Side-chain replacements in a minibinder designed against peptide deformylase

The starting design was a 71-residue helical minibinder modelled against peptide deformylase, the enzyme that removes the formyl group from newly made proteins.

Target sequence: MQPKSTTHDCKIAQLGHPILKTRAQEVESILSPDCQTLIKEMMATVEQAGGVGIAAPQIYQSLRIFIMCSKPNARYPNAPLMAPTAIINPEITGFSAELEKDWEGCLSVPSMRGFVPRHREITVRYTDQLGTLKTAVYEGFIARIFQHELDHLNGLTFVDRLDSNQDLVSESYWYQHYATKL

Starting design: SRREEELAEEAKRLFREFARLLLEKFRKGEISDEEFEEYEDIADQIVAYQEKGDYESAIRLTREVIERLRR

Modelled complex:
């Protein structure tokens, strides 16, 4: 099933495209007009698609930038609300031993969902949109988004993280069997 | 304020009920893909009210869509 189209619709790189298999380049001039324009474009793209995150390689820019924009919605009604946040040159500096499996979808892997193990808690470093170095501890859903998007910067998708191909299902099957448990 | 915190908590509780009901109806085939997208657009409006601290508007709109789904 394809995402909703609008005047800001950008072509999203699909699984199989080489850019999704390539390590993205560090951003050197964060405050440059080119970088700021890219961030704005990425925020518009993820908003239009109704997603909670997007990485620059998914719009054909091989740069170490992603957007996190967790918000409550029907699929994730308990998602923490956070303003759209640009994450530049990210690094995970610590991982919990504890893993949690949960369902993920991806704009680059349409019509599919995977049951993906992620670290429950991570410690990160990154540079924000203003060029300020940040350190944070993320857990749960936010930690999952961060790990998902960082993988895109390292040439990976959630398919690469599955324990088994049996953890990959069609989105229609996911809606019928997993999206809500009454 | 205490009142504002109470309204924020009520808005979140109602939003969760809305989400649960919407997904239940969608899973059962009682609403279309197009209708689901329309409700998701309204969900964005509700969240926008919450972001501005206008919890009364958020609550009012959330109750409206819950009622719509129950019909």
């Amino acid at each position: 099933m394809q995402p909703k189209s609008t005047t800001h619709d950008c072509k999203i790189a699909q699984l199989g495209h080489p850019i999704l298999k390539t390590r993205a380049q560090e951003v050197e001039s964060i405050l440059s007009p080119d970088c700021q324009t890219l961030i704005k474009e990425m925020m518009a793209t993820v908003e239009q698609a109704g997603g909670v995150g997007i990485a620059a390689p998914q719009i054909y820019q091989s740069l170490r930038i992603f957007i996190m924009c967790s918000k409550p919605n029907a699929r994730y009604p308990n998602a923490p609300l956070m303003a759209p946040t640009a994450i530049i040159n990210p690094e995970i500096t610590g991982f919990s031993a504890e893993l949690e499996k949960d369902w993920e979808g991806c704009l680059s892997v349409p019509s599919m969902r995977g049951f993906v193990p992620r670290h429950r808690e991570i410690t990160v470093r990154y540079t924000d949109q203003l060029g300020t170095l940040k350190t944070a501890v993320y857990e749960g859903f936010i930690a999952r988004i961060f790990q998902h998007e960082l993988d895109h910067l390292n040439g990976l998708t959630f398919v690469d993280r599955l324990d088994s191909n049996q953890d990959l299902v069609s989105e229609s099957y996911w809606y019928q069997h997993y999206a809500t448990k009454l | 304020s205490r009142r504002e915190e109470e309204l924020a908590e009520e808005a979140k509780r109602l939003f969760r009920e809305f989400a649960r009901l919407l997904l239940e109806k969608f899973r059962k085939g009682e609403i279309s893909d197009e209708e689901f997208e329309e409700y998701e657009d309204i969900a964005d409006q509700i969240v926008a009210y919450q972001e501005k601290g206008d919890y009364e508007s958020a609550i009012r709109l959330t109750r409206e869509v819950i009622e719509r789904l129950r019909r």

Binder helices 1 and 2 lay against a target loop around Lys71 to Leu81 and a second patch around Tyr175. From helix 1, Phe15 and Ala19 rested on the loop, while Leu23, Phe26 and Arg27 met the Tyr175 patch. From helix 2, Phe36, Val47 and Glu51 touched target Arg75, Pro72 and Leu81, respectively. Binder Glu40 and Asp44 formed salt bridges with target Arg75 and Lys71.

All structures and binding outcomes described here were computed, and none was measured. Each design was made from, and compared with, the best binder so far, called the parent sequence.

Design 1. With Glu40 to Lys and Asp44 to Thr, the binder was predicted to associate far less readily than the parent sequence, which was retained. No reliable binding arrangement emerged. Both replacements removed a helix 2 carboxylate that had paired with the target, at Arg75 and Lys71. Lys40 also brought positive charge toward this basic loop, making repulsion a plausible cause.

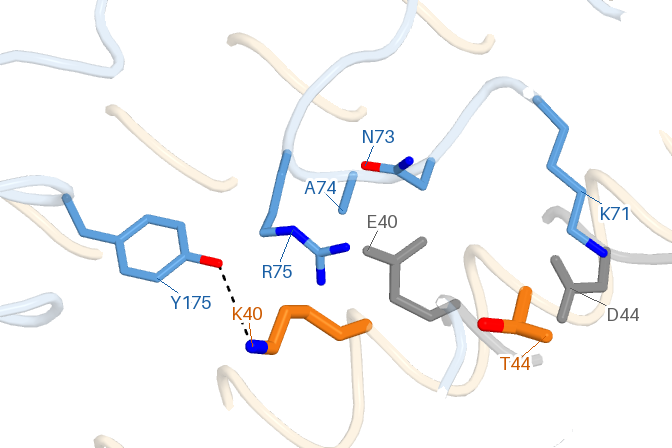
Glu40 to Lys and Asp44 to Thr near target Lys71 and Arg75, with old side chains gray, new ones orange and target residues blue. In every panel, a dashed line is a polar contact in that particular model; the text goes by what most predictions agree on, which may be fewer bonds.

Design 2. For Phe36 to Met with Glu37 to Gln, predicted binding worsened, and the parent sequence was kept. In helix 2, Phe36 had lain against target Arg75, whereas Met36 only grazed target Tyr175. Gln37 lost a faint contact with target Lys4, and binder Ala19 left target Ala74. A flat ring may suit the arginine better than a flexible chain, although the replacements were not separated.

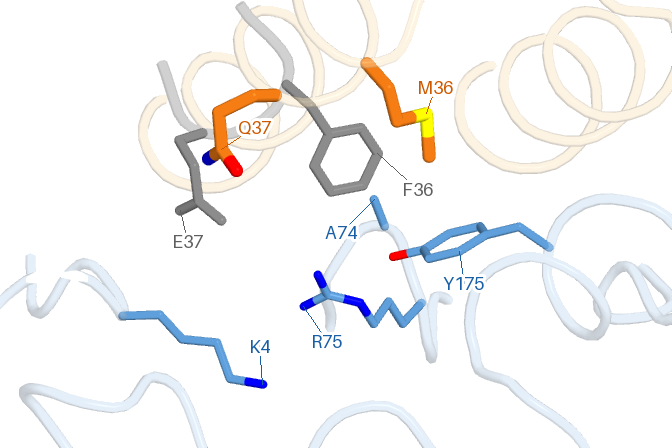
Phe36 to Met and Glu37 to Gln, with target Lys4, Arg75 and Tyr175.

Design 3. Phe26 to Met appeared in the model to improve binding, and this design became the parent sequence. Both side chains reached from helix 1 to target Tyr175, and the salt bridge from binder Glu40 to target Arg75 disappeared. The contacts therefore did not explain the gain, though flexible methionine may have fitted the tyrosine ring more comfortably.

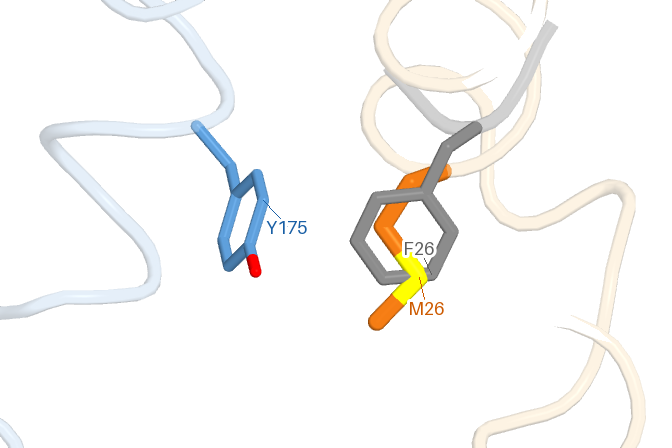
Phe26 to Met beside target Tyr175.

Design 4. Following Leu23 to Asn and Arg27 to His, both in helix 1, predicted binding was reduced, and neither was kept. Asn23 still met target Tyr175 and Ala179 but exchanged packing on Ala74 for a hydrogen bond to its backbone. His27 stayed against target Tyr175 and Gln176, without the arginine's hydrogen bond to the Gln176 backbone. Placing a polar amide in a largely nonpolar patch may have cost more than its new bond repaid.

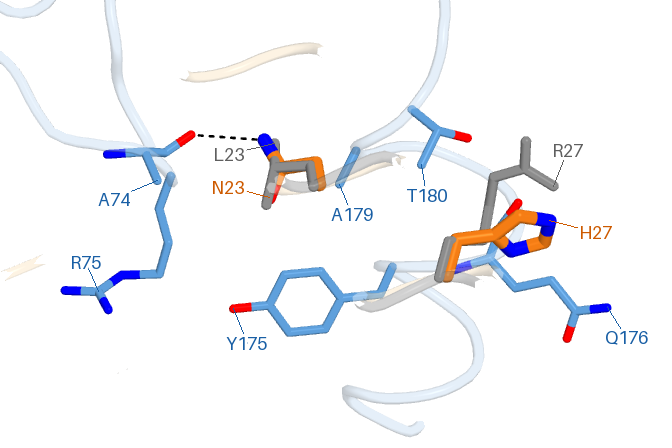
Leu23 to Asn and Arg27 to His, with target Ala74, Tyr175, Gln176 and Ala179.

Design 5. Carrying Leu22 to Val and Met26 to Gln, the binder was predicted to be about as strong as the parent sequence, which stayed in place. In helix 1, Val22 settled on target Ala74, which leucine had only brushed, and Gln26 kept the contact with target Tyr175. Binder Glu37 and Glu40 gained salt bridges to target Arg75, without net benefit. Glutamine resembles methionine in length and flexibility, which may explain its tolerance here.

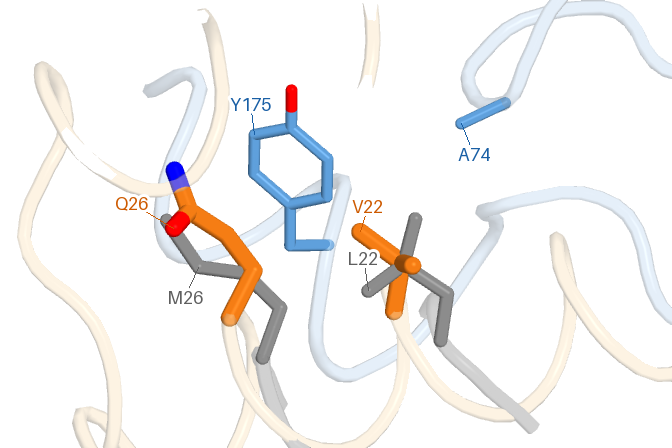
Met26 to Gln and Leu22 to Val, with target Tyr175 and Ala74.

Design 6. The binder was changed by Phe36 to Trp. Predicted binding was impaired, so phenylalanine stayed. The indole kept target Arg75 and added Ala74. Elsewhere, binder Arg16 reached target Asn78, binder Glu40 bridged to Arg75, and binder Arg27 moved from target Tyr175 to Thr180. The added contacts did not account for the decline, but the larger ring may have altered how the helices sat.

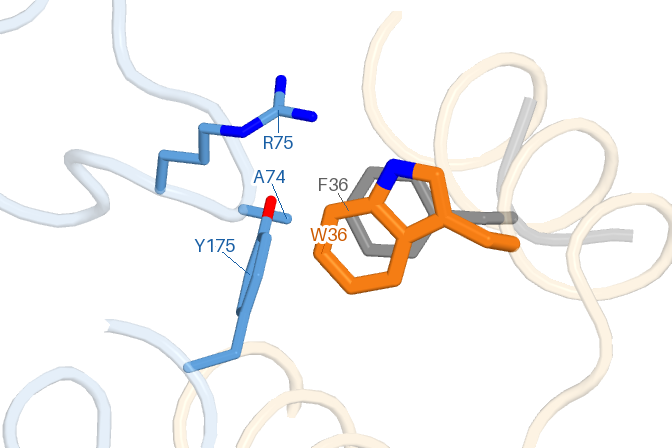
Phe36 to Trp, with target Ala74, Arg75 and Tyr175.

Design 7. The variant with Glu37 to Ala, Glu40 to Leu and Glu51 to Gly was predicted to associate far less readily and was discarded. It could not be placed on the target with confidence. In the parent sequence, Glu37 had lightly touched target Lys4, Glu40 had skimmed target Asn73 to Arg75, and Glu51 had rested on target Leu81. Losing these acids probably lessened attraction to the basic surface, and glycine may also have loosened helix 2.

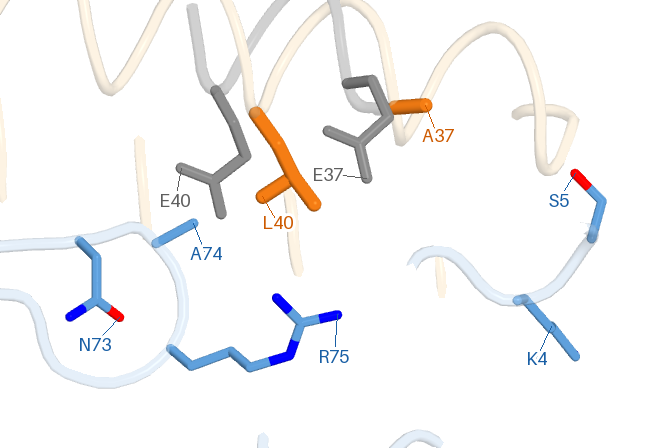
Glu40 to Leu and Glu37 to Ala, with target Lys4, Asn73, Ala74 and Arg75.

Design 8. For Arg27 to Lys with Val47 to Phe, computed binding worsened, leaving the parent sequence unchanged. Lys27 still touched target Gln176 but lost the backbone hydrogen bond and the contact with Tyr175. In helix 2, Phe47 spread beyond valine's partner, target Pro72, to Lys71 and Leu81, and the Glu40 salt bridge returned. Either the lost arginine contacts or crowding by the ring could have been responsible.

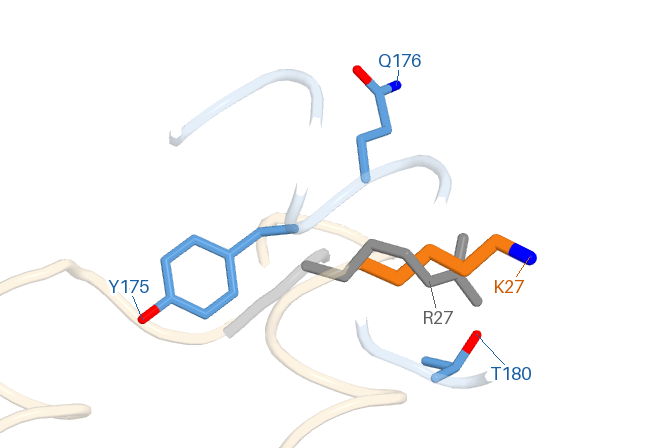
Arg27 to Lys, with target Tyr175, Gln176 and Thr180.

Design 9. Glu40 to Lys with Gln50 to Met appeared to impair predicted binding severely, and both were dropped. No dependable complex was obtained. Gln50 had made no lasting target contact, whereas Glu40 lay beside target Asn73, Ala74 and Arg75. As in design 1, charge reversal near the arginine was the likelier cause, though it was not tested alone.

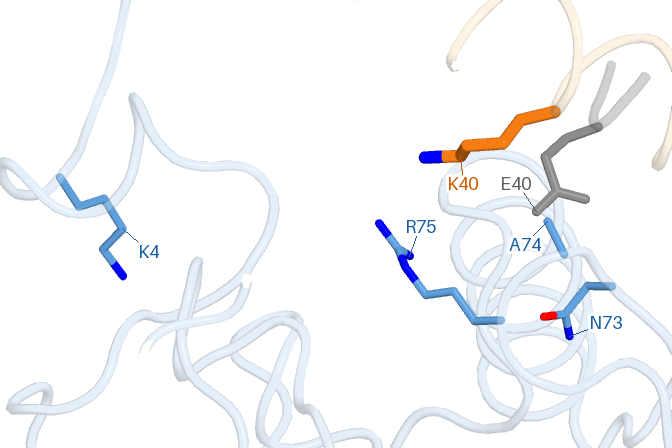
Glu40 to Lys, with target Asn73, Ala74 and Arg75.

Design 10. Following Phe15 to Trp in helix 1, predicted binding was reduced, and the parent sequence stood. Tryptophan preserved the contacts with target Pro72, Asn73 and Pro77 and added a hydrogen bond to the Pro77 backbone. Binder Phe36 gained target Tyr175, and Glu40 bridged to target Arg75. However, binder Ala19, Arg27 and Asp44 lost target Ala74, Tyr175 and Lys71, respectively, suggesting that the larger ring was accommodated at a cost elsewhere.

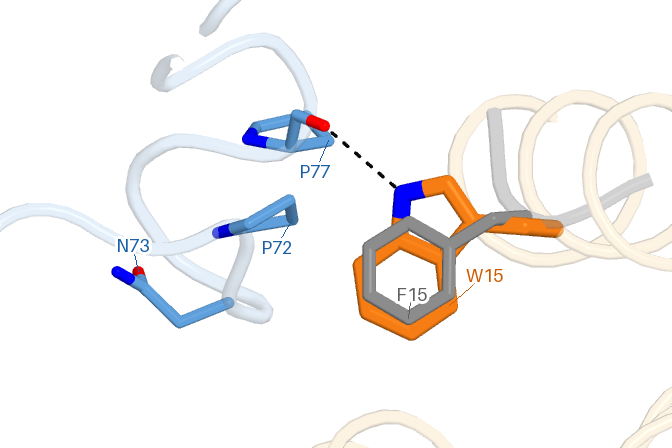
Phe15 to Trp, with target Pro72, Asn73 and Pro77.

Design 11. Carrying Leu23 to Ser, Met26 to Leu and Glu37 to Ile, the binder was predicted to be far weaker and was not pursued. Ser23 gave up leucine's contacts with target Ala74, Tyr175 and Ala179, while Leu26 and Ile37 only grazed the Tyr175 patch. The binder shifted, separating its Arg27 from target Gln176 and its Asp44 from target Lys71. Loss of nonpolar bulk at position 23 probably contributed.

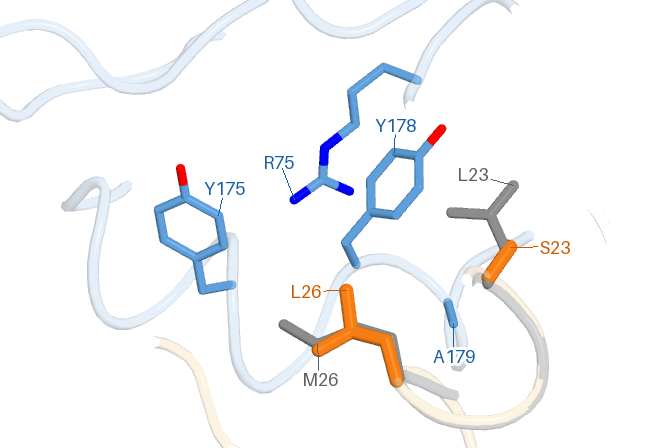
Leu23 to Ser and Met26 to Leu near target Tyr175 and Ala179, with the old binder laid onto the new pose.

Design 12. The binder was changed by Arg27 to Lys and Glu51 to Met. Predicted binding was enhanced, giving a new parent sequence. Lys27 again kept only its packing on target Gln176, while Met51 took over the contact with target Leu81. Binder Phe36 gained target Tyr175, and the Glu40 salt bridge re-formed. Methionine plausibly suited the nonpolar leucine better than a carboxylate did. Because Lys27 was common to both, this result also cast suspicion on Phe47 in design 8.

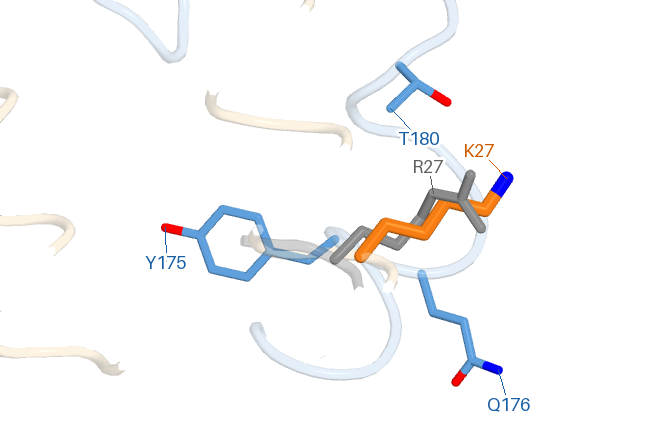
Arg27 to Lys, with target Tyr175, Gln176 and Thr180.

Design 13. With Phe15 to Trp, Leu23 to Phe and Tyr39 to Leu, the binder was predicted to associate more readily, and it became the parent sequence. Trp15 again hydrogen-bonded to the backbone of target Pro77. Phe23 kept leucine's contacts with target Tyr175, Ala179 and Leu182 and also reached Pro77, linking the two patches. Position 39 in helix 2 had no stable target contact before or after. Around target Ala74, binder Leu22 and Ala43 gained packing, Ala19 lost it, and Glu40 lost a backbone hydrogen bond; binder Phe36 also left target Tyr175. Since Trp15 alone had been unfavorable in an earlier parent sequence, any benefit from it probably depended on its surroundings.

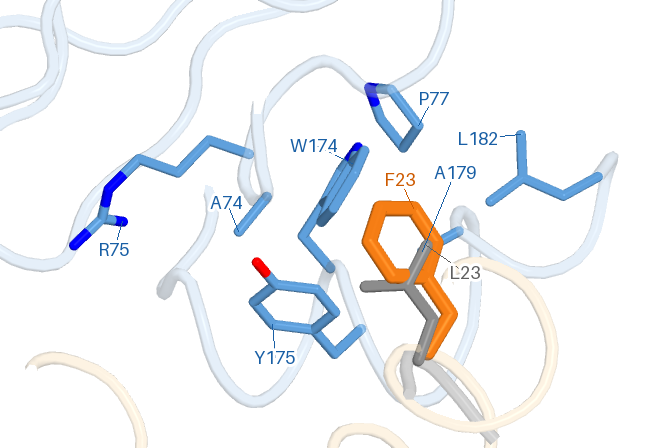
Leu23 to Phe, with target Pro77, Tyr175, Ala179 and Leu182.

Design 14. For Trp15 to Phe, Ala19 to Met and Asp44 to Lys, predicted binding worsened, and none was carried forward. The binder adopted a different pose. Phe15 lost the hydrogen bond and only brushed target Pro72. Met19 met target Lys71 and Leu81 in place of alanine's partner, Pro77, and Lys44 met target Pro72 and Asn78, where aspartate had skimmed Asn73. Extra bulk at position 19 or positive charge at 44 may have displaced the binder.

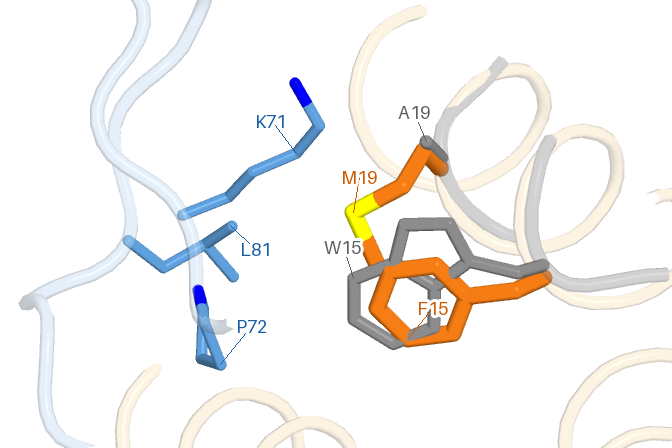
Trp15 to Phe and Ala19 to Met near target Lys71, Pro72 and Leu81, with the old binder laid onto the new pose.

Design 15. Val47 to Glu appeared in the model to impair binding greatly, so valine was retained. Valine had rested on target Pro72, and the variant found no reliable pose. Despite nearby target Lys71, this position probably needed a compact nonpolar group, since a carboxylate is costly to bury against proline.

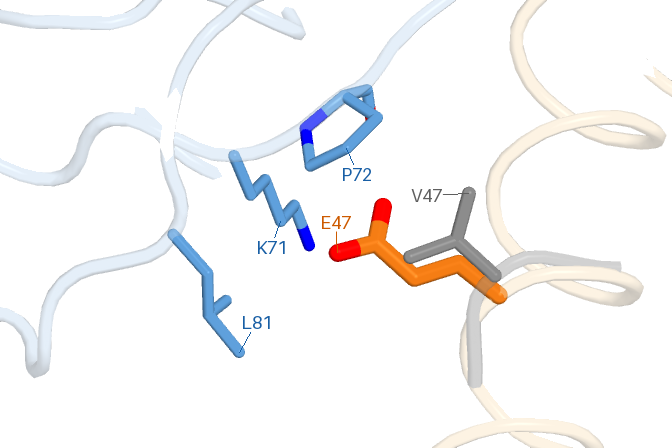
Val47 to Glu near target Lys71, Pro72 and Leu81, with the variant laid onto the earlier design's pose.

Design 16. Following Met26 to Ile, Glu37 to Leu and Val47 to Ile, predicted binding was reduced, and the parent sequence was kept. Ile26 added target Thr180 to its contact with Tyr175, Leu37 newly grazed target Arg75, and Ile47 stayed on target Pro72. Binder Phe23 moved from target Tyr175 to Thr180 as Phe36 gained Tyr175, while binder Leu22 and Lys27 lost target Ala74 and Gln176. Branching at position 26 may have disturbed helix 1 packing, but no replacement was isolated.

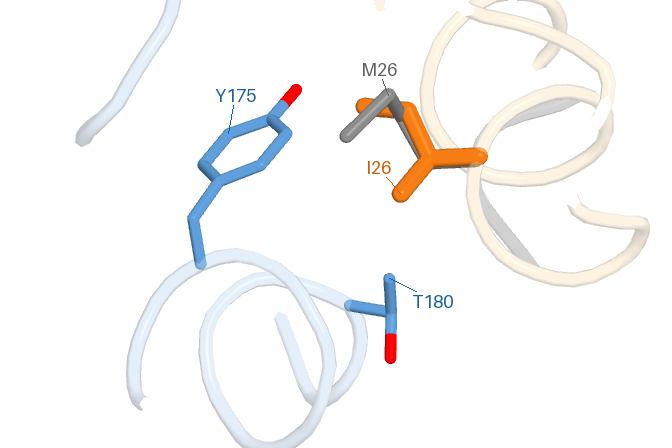
Met26 to Ile near target Tyr175 and Thr180, with the old binder laid onto the new pose.

Design 17. Carrying Arg20 to Lys, the binder was predicted to bind about as well as the parent sequence, which was retained. Both helix 1 side chains made only glancing contact with target Leu182. Conserving the charge at this peripheral position seemed to change little.

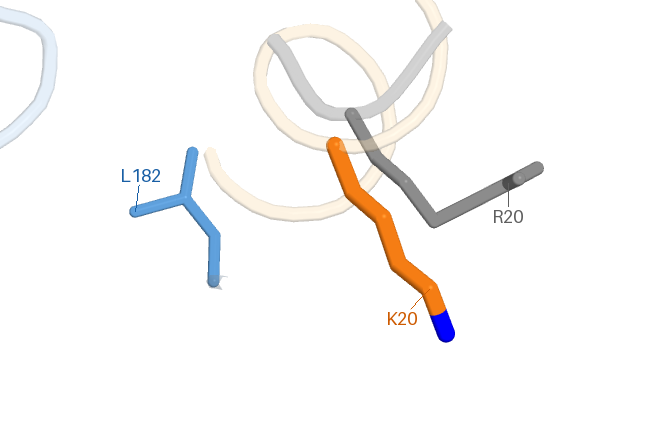
Arg20 to Lys beside target Leu182.

Design 18. The binder was changed by Asp41 to Glu and Asp44 to Ala. Predicted binding was enhanced, and both were kept. Position 41 had no lasting target contact in either form, and Ala44 lost aspartate's light touch on target Asn73, so the contacts did not explain the gain. Both new residues favor helices more than aspartate does and may have stabilized helix 2.

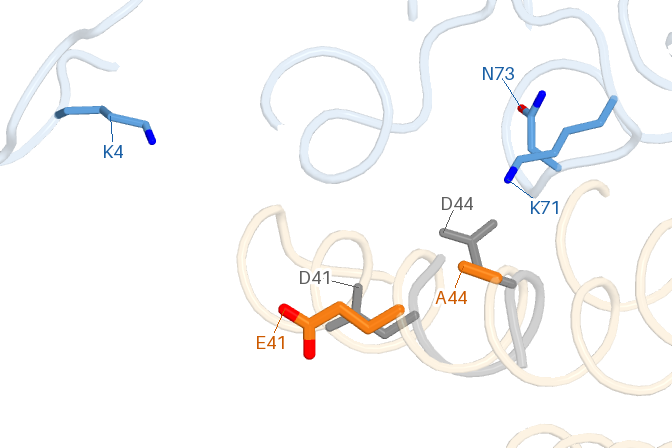
Asp44 to Ala and Asp41 to Glu, with target Lys4, Lys71 and Asn73.

Design 18 was the best overall, with a confidently modelled interface and far better predicted binding than the starting design. It carried Trp15, Phe23, Met26, Lys27, Leu39, Glu41, Ala44 and Met51.

Final design: SRREEELAEEAKRLWREFARLLFEKMKKGEISDEEFEELEEIAAQIVAYQMKGDYESAIRLTREVIERLRR

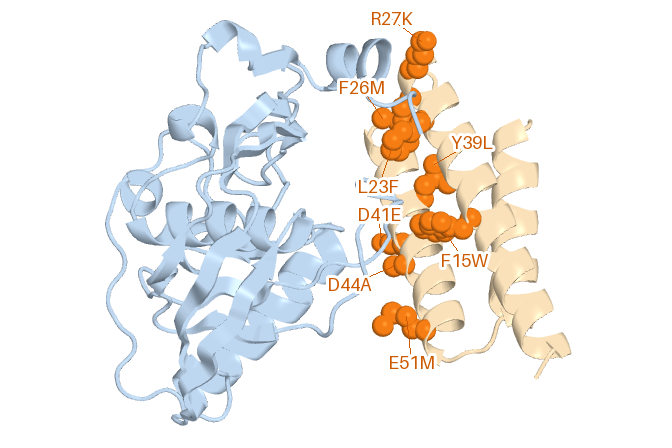
The whole final complex, with the target pale blue, the binder pale orange and side chains that differ from the start as orange spheres.

For this target, the predictions favored nonpolar packing across the Pro72 loop and the Tyr175 patch. On binder helix 1, they favored a large nonpolar residue at 23, with phenylalanine spanning target Pro77, Trp174, Tyr175, Ala179 and Leu182, and flexible methionine at 26 against Tyr175. Trp15 packed on the loop and bonded to its backbone, but was favored only alongside other replacements. Binder Ala19, Leu22 and Lys27 completed this face against target Pro77, Ala74 and Gln176.

On helix 2, the predictions favored Phe36 against target Arg75, compact Val47 on Pro72 and Met51 on Leu81. Binder Glu37 and Glu40 ended in salt bridges with target Lys4 and Arg75, whereas the acid at 44 proved dispensable. The clearest replacements to avoid, each tested alone, were glutamate at 47 and tryptophan at 36. Designs that removed the acid at 40, put small polar residues at 23 or placed branched ones at 26 were also disfavored, though always in combination with other changes.